User: A loop tryptophan stands out at this site on the NlpC/P60 domain of Cgl2188, a probable endopeptidase from Corynebacterium glutamicum. What does a 94-residue minibinder need to fit there?

Target: ASTGQAIVDAARTKIGSPYGWGATGPNAFDCSGLTSWAYSQVGKSIPRTSQAQAAQGTPVAYSDLQAGDIVAFYSGATHVGIYSGHGTVIHALNSSTPLSEHSLDYMPFHSAVRF

Starting binder: QYEYDEDEYGYITEAVAERFDEAAREFAKKYGFSYIFAPSMEPGAVTIFKNSKAVAYVQQIDARTIEIVPKNEEGKKVKEDLRKIFEKYGFELA

The predicted pose of the binder on its target:
Amino acid sequence: ASTGQAIVDAARTKIGSPYGWGATGPNAFDCSGLTSWAYSQVGKSIPRTSQAQAAQGTPVAYSDLQAGDIVAFYSGATHVGIYSGHGTVIHALNSSTPLSEHSLDYMPFHSAVRF
Amino acid sequence: QYEYDEDEYGYITEAVAERFDEAAREFAKKYGFSYIFAPSMEPGAVTIFKNSKAVAYVQQIDARTIEIVPKNEEGKKVKEDLRKIFEKYGFELA
Repeated sequence: ASTGQAIVDAARTKIGSPYGWGATGPNAFDCSGLTSWAYSQVGKSIPRTSQAQAAQGTPVAYSDLQAGDIVAFYSGATHVGIYSGHGTVIHALNSSTPLSEHSLDYMPFHSAVRF
Repeated sequence: QYEYDEDEYGYITEAVAERFDEAAREFAKKYGFSYIFAPSMEPGAVTIFKNSKAVAYVQQIDARTIEIVPKNEEGKKVKEDLRKIFEKYGFELA
């Protein structure tokens, strides 16, 4: 399996986990904690915060999204998730929402990056 | 104004995120909208929805400052109401 698919597979194992402010796993996550944790499972280190991830990865056009890419949402790149490969993102949204998979259209797209 | 707006590293505290969520929840309940809160240790955001359509975004600029971005005519109509409620919770329009 591709590295990107392995990242997606790692993230899927955590669907249903609780959100945790500042958490990086393995038992609770915030948005960029999930992305950083999933990347760590394939031996990759990425920045801790959503804005840093969006700024430091290699830009990816919307039409070029691949499984494992990081998608940032809102004009401030305030939220990130992992692109599944099929029009959805796996992400840690907030304390009221266990880690889940939502349509890419659920929140306003800002940018995407690949590490 | 608020002693715990930022942590020792300059990131937004959980208390600020909770106040932001409370403001959005009060607005949504009062005016019959729904919302999605996307918290962050950096400035966070809320999407306000009506009938499954985004009507406005409320985006933090920093711990105390927000931007309100209407997405349609209904969003434009409620911008002032959004401002007033978020100001009640300690947030200022940029």

Advisor: Every structure and binding effect here is computed, and nothing is measured. The starting binder has no reliably predicted position on the target.

User: So its A38, M41 and V46 have no known contacts. With A38→K + M41→F + V46→W, does it hold on any differently?

Advisor: Yes, its predicted hold weakens, so the starting design stays. The placement remains uncertain, leaving no contacts to explain why.

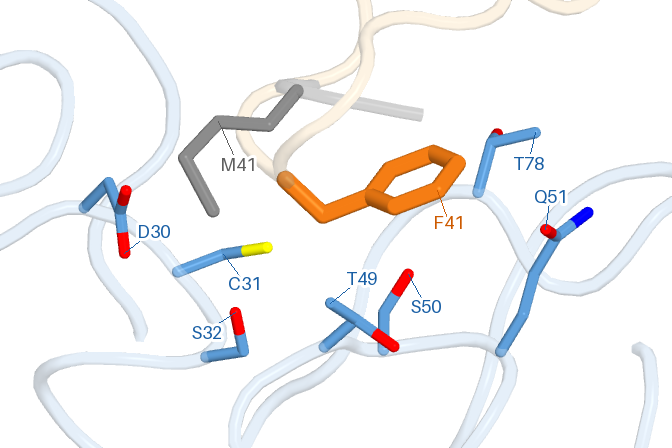
The binder's M41→F near target D30, T49 and Q51, with the old side chain gray, the new one orange and target residues blue. Throughout, dashed lines are the polar contacts of just the one model drawn; the description keeps to bonds found in a majority of the models.

User: Binder Q59, in the third strand, also lacks a defined partner. Is Q59→N neutral?

Advisor: No, it is predicted to help, and this becomes the best design so far. The binder now settles into place, with N59 hydrogen-bonding to target S75. Asparagine keeps the amide but is one carbon shorter, which probably suits the spacing.

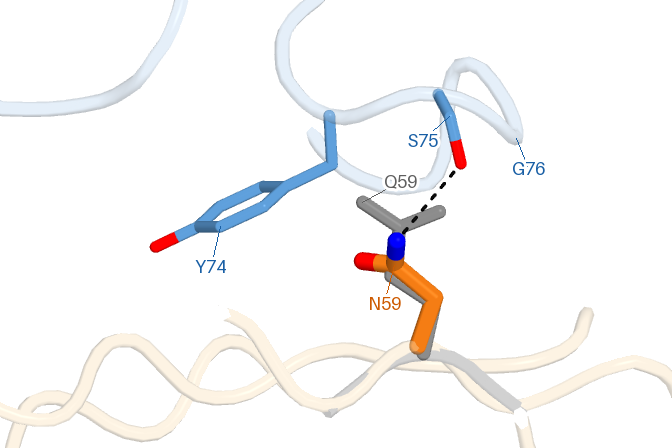
The binder's Q59→N beside target Y74, S75 and G76.

User: Binder A17 and M41 rest against target W21, and M41 also meets target R48. How does A17→M + M41→F + N59→S compare with the best design so far?

Advisor: It is predicted to bind worse and has no clear placement. Serine may be too short to reach target S75, or the larger residues may crowd target W21.

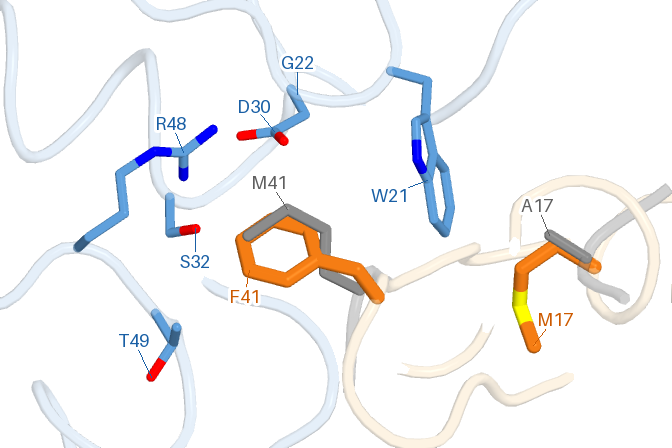
The binder's M41→F + A17→M near target W21, D30 and R48.

User: Binder G32, in a loop, has no lasting target contact, while V46, in the second strand, grazes target Y74. Is G32→N + V46→I a weaker or stronger partner?

Advisor: Apparently neither, by prediction, so it is set aside. Both positions behave as before. Binder P39 gains contacts with target Y19 and W21, and binder Y57 with target Y74, without evident benefit.

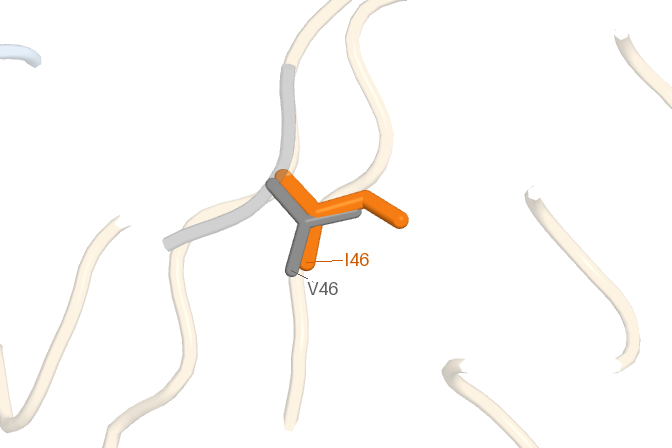
The binder's V46→I, with no target residue close enough to draw.

User: Binder I36, in the first strand, lies against target L93 and Y106, and N59 bonds to target S75. Say we make I36→V + N59→S. Gain, loss or no real change?

Advisor: A large predicted loss, with no dependable placement. Shortening both side chains may sacrifice hydrophobic packing and a hydrogen bond, though their effects cannot be separated.

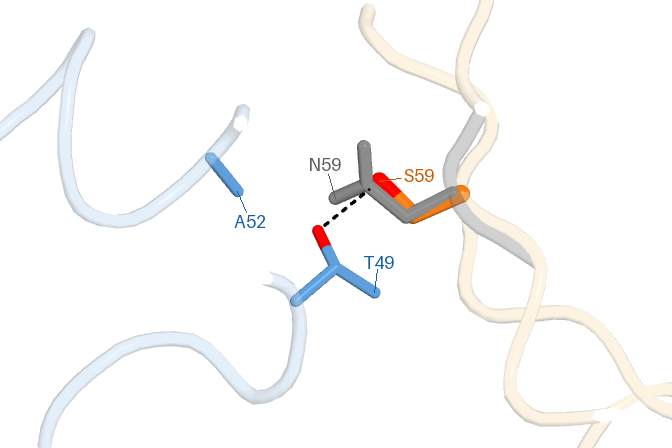
The binder's N59→S near target T49 and A52, with the old binder laid onto the new pose.

User: Binder F37 makes a backbone hydrogen bond to target N94, loop residue P43 brushes target Q51 and T78, and V46 grazes target Y74. What affinity change is expected for F37→H + P43→G + V46→I?

Advisor: A large predicted increase, and all three swaps carry forward. H37 and I46 keep the old contacts. G43 makes a backbone hydrogen bond to target T78, and binder S40 now nestles against that threonine. Glycine offers flexibility and a backbone NH that proline lacks, a plausible explanation, although no variant isolates it.

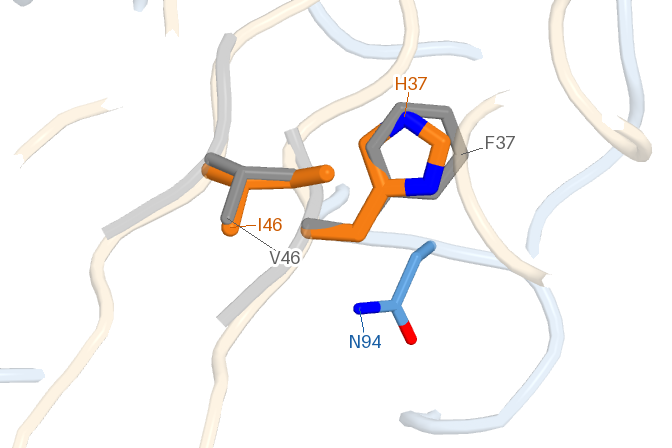
The binder's F37→H + V46→I, shown with target N94.

User: In that loop, binder E42 packs along target T49, S50 and Q51, hydrogen-bonding to T49 and the backbone of the other two. Does E42→R alter the hold?

Advisor: Yes, the modelled hold is far weaker. R42 only leans on target Q51, and binder G43 loses its bond to target T78, though binder A45 gains contact there. A carboxylate can accept hydrogen bonds from hydroxyls and backbone NH groups, a role that the longer, positive arginine probably cannot fill.

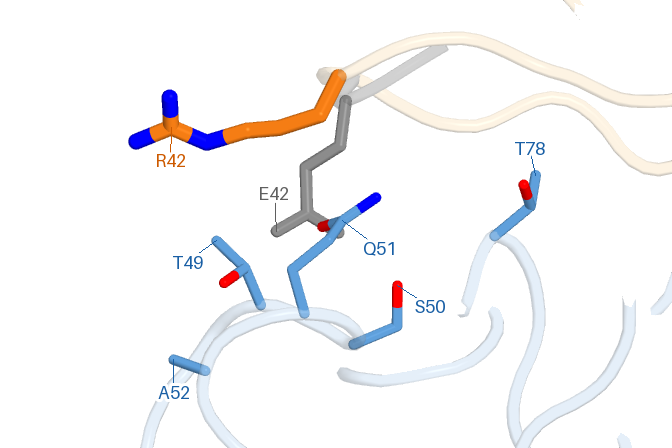
The binder's E42→R beside target T49, S50 and Q51.

User: Neither binder G32 nor K79, in the second helix, steadily touches the target. Is G32→N + K79→R neutral?

Advisor: Yes, it is predicted to be neutral and is not kept. The new side chains do not engage the target either.

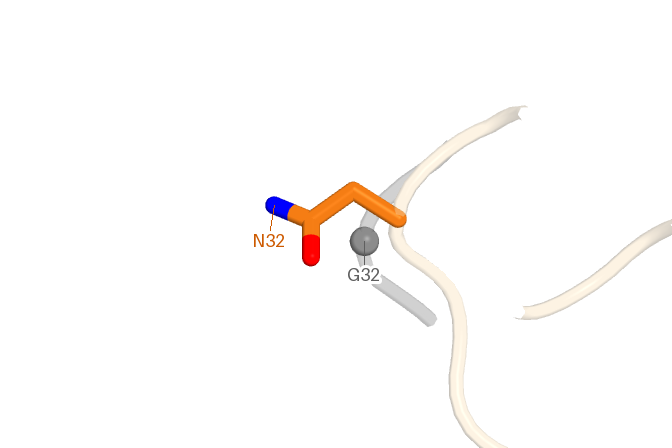
The binder's G32→N, with no target residue near enough to show.

User: Binder E3 sits in a loop without a target partner. Following E3→P, how does binding compare?

Advisor: Predicted binding is comparable, so E3 stays. Proline also finds no partner, which may be why it matters little.

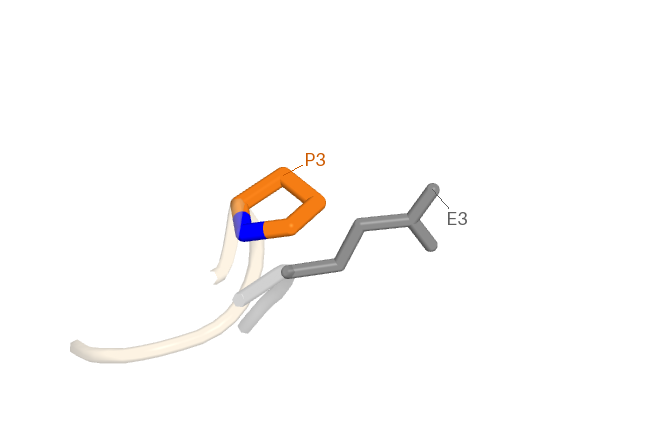
The binder's E3→P, with no target residue within drawing range.

User: Binder E6, in a loop, and I85, in the second helix, also lack stable target contacts. Is E6→Y + I85→V weaker or stronger?

Advisor: Slightly stronger, the prediction suggests, making it the best design so far. Neither new residue engages the target, so the contacts do not explain the gain.

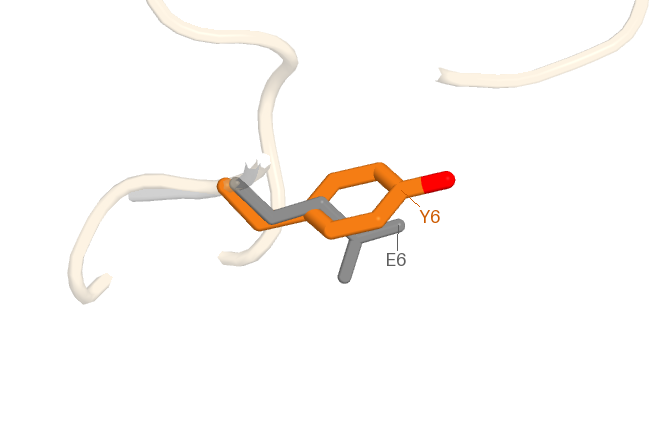
The binder's E6→Y, with no target residue close enough to appear.

User: Binder T13 skims target W21, G44 skims target T78, and A45 sits against target Y74. Say we introduce T13→F + G44→Q + A45→Y. Gain, loss or no real change?

Advisor: A large computed loss, and the binder's position becomes uncertain. All three swaps add bulk at the interface, so crowding is plausible, but none can be singled out.

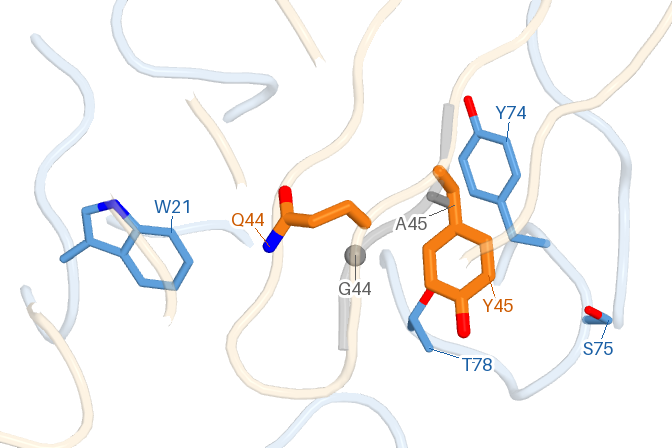
The binder's A45→Y + G44→Q near target W21, Y74, S75 and T78.

User: Binder M41 lies against target W21, while G32 remains unengaged. What is the expected affinity change for G32→N + M41→P?

Advisor: None to speak of is predicted, and neither swap is kept. N32 has no partner, and P41 still meets target W21, perhaps because its ring supplies enough nonpolar surface. Binder I36 and P39 lose their packing against target L93 and Y19, respectively, at no apparent cost.

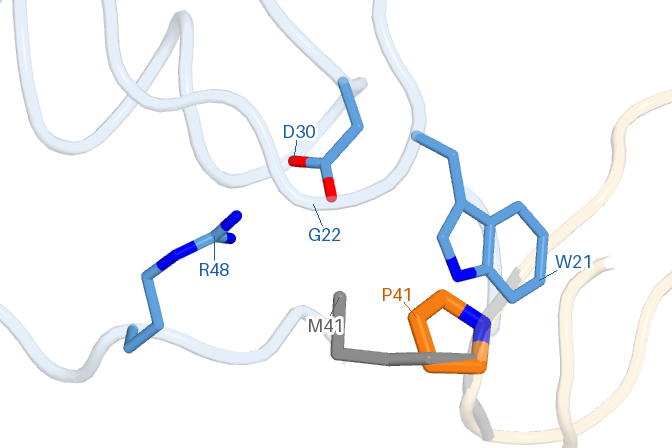
The binder's M41→P near target W21, G22, D30 and R48.

User: Binder Y57, in the third strand, rests on target P108, as M41 does on target W21. Does M41→P + Y57→E hold on differently?

Advisor: Yes, it is predicted to lose hold. Both new residues keep those partners, while binder P39 again parts from target Y19. Since M41→P is tolerated in the previous variant, suspicion falls on Y57→E. A charged carboxylate probably suits the target's proline less than an aromatic ring does.

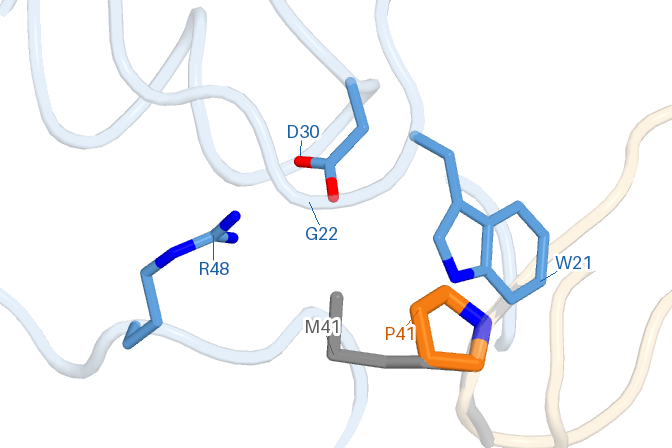
The binder's M41→P in this variant, beside target W21 and R48.

User: Binder E80, in the second helix, makes no persistent target contact. Is E80→D neutral?

Advisor: Yes, neutral as modelled, so E80 remains. Aspartate keeps the charge and likewise stays out of the interface.

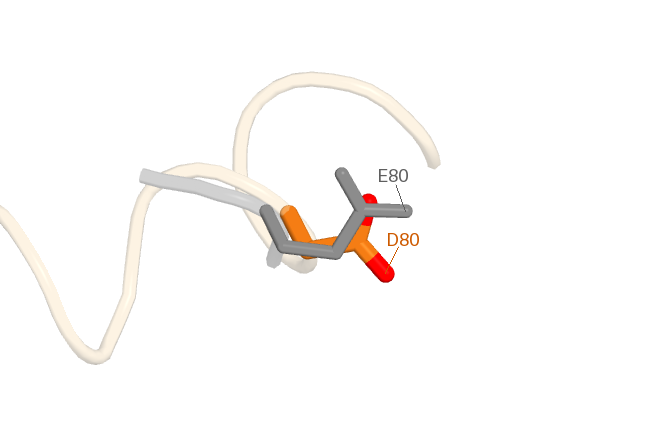
The binder's E80→D, with no target residue near enough to include.

User: Binder A17, in the first helix, and M41 both touch target W21. Following A17→L + M41→Y, how does the variant compare with the best design so far?

Advisor: It is predicted to bind far worse. Both residues still touch target W21, and Y41 adds hydrogen bonds to target D30 and R48, also packing against the latter. Binder I36 and F49 gain contacts with target M107 and Y106, respectively. However, target T49 loses its hydrogen bond with binder E42 and its contact with binder Y11, and binder P39 leaves target Y19. The added bulk may shift the binder away from interactions worth more than the new ones.

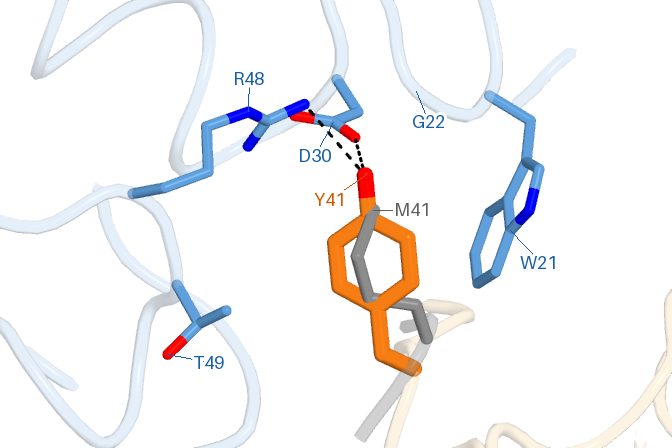
The binder's M41→Y among target W21, D30, R48 and T49.

User: Binder E14 leans on target W21, A38 meets target H79, and N59 bonds to target S75. Is E14→K + A38→M + N59→I a weaker or stronger partner?

Advisor: Slightly weaker, it appears from the prediction. K14 stays on target W21, M38 reaches target Y74, H79, L93 and M107, and I59 rests against target Y74. Binder P39 and Y57 also gain contacts, while binder I36 leaves target L93. Target S75 loses its hydrogen bonds to binder positions 59 and 67, a cost the extra packing may not quite repay.

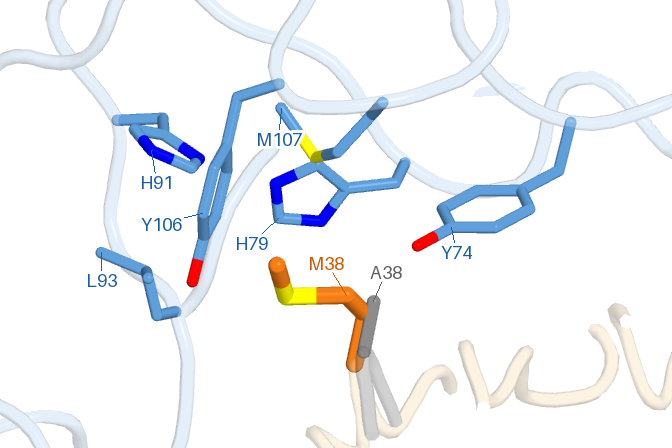
The binder's A38→M among target Y74, H79, L93 and M107.

User: Which design comes out best overall?

Advisor: The one carrying E6→Y + F37→H + P43→G + V46→I + Q59→N + I85→V. It has a confidently modelled interface and is predicted to bind far better than the start.

Its sequence: QYEYDYDEYGYITEAVAERFDEAAREFAKKYGFSYIHAPSMEGGAITIFKNSKAVAYVNQIDARTIEIVPKNEEGKKVKEDLRKVFEKYGFELA

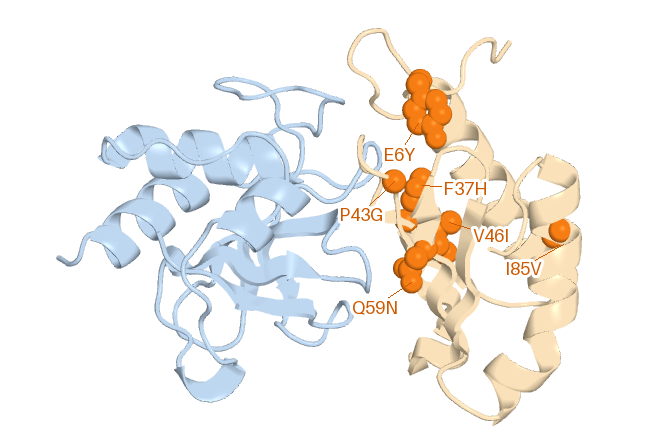
The whole final complex, with the target pale blue, the binder pale orange and side chains that differ from the start as orange spheres.

User: What does this target want from a binder?

Advisor: The predictions favor well-placed hydrogen bonds. Glutamate at binder position 42 engages target T49, S50 and Q51, while serine at 40 and glycine at 43 bond to target T78. Asparagine at 59 joins binder E67 at target S75, binder T47 bonds to target Y74, and the backbone at 37 bonds to target N94.

Around these, they favor modest packing: alanine at 17 and methionine or proline at 41 against target W21, isoleucine at 36 against target L93 and Y106, alanine at 45 against target Y74, and tyrosine at 57 over target P108.

They argue most directly against arginine at 42. Combined swaps also caution against serine at 59, glutamate at 57, aromatics at 41, and extra bulk at 13, 17, 44 or 45. Added contacts bring no predicted gain in the variants that give up the hydrogen bonds to target T49 or S75.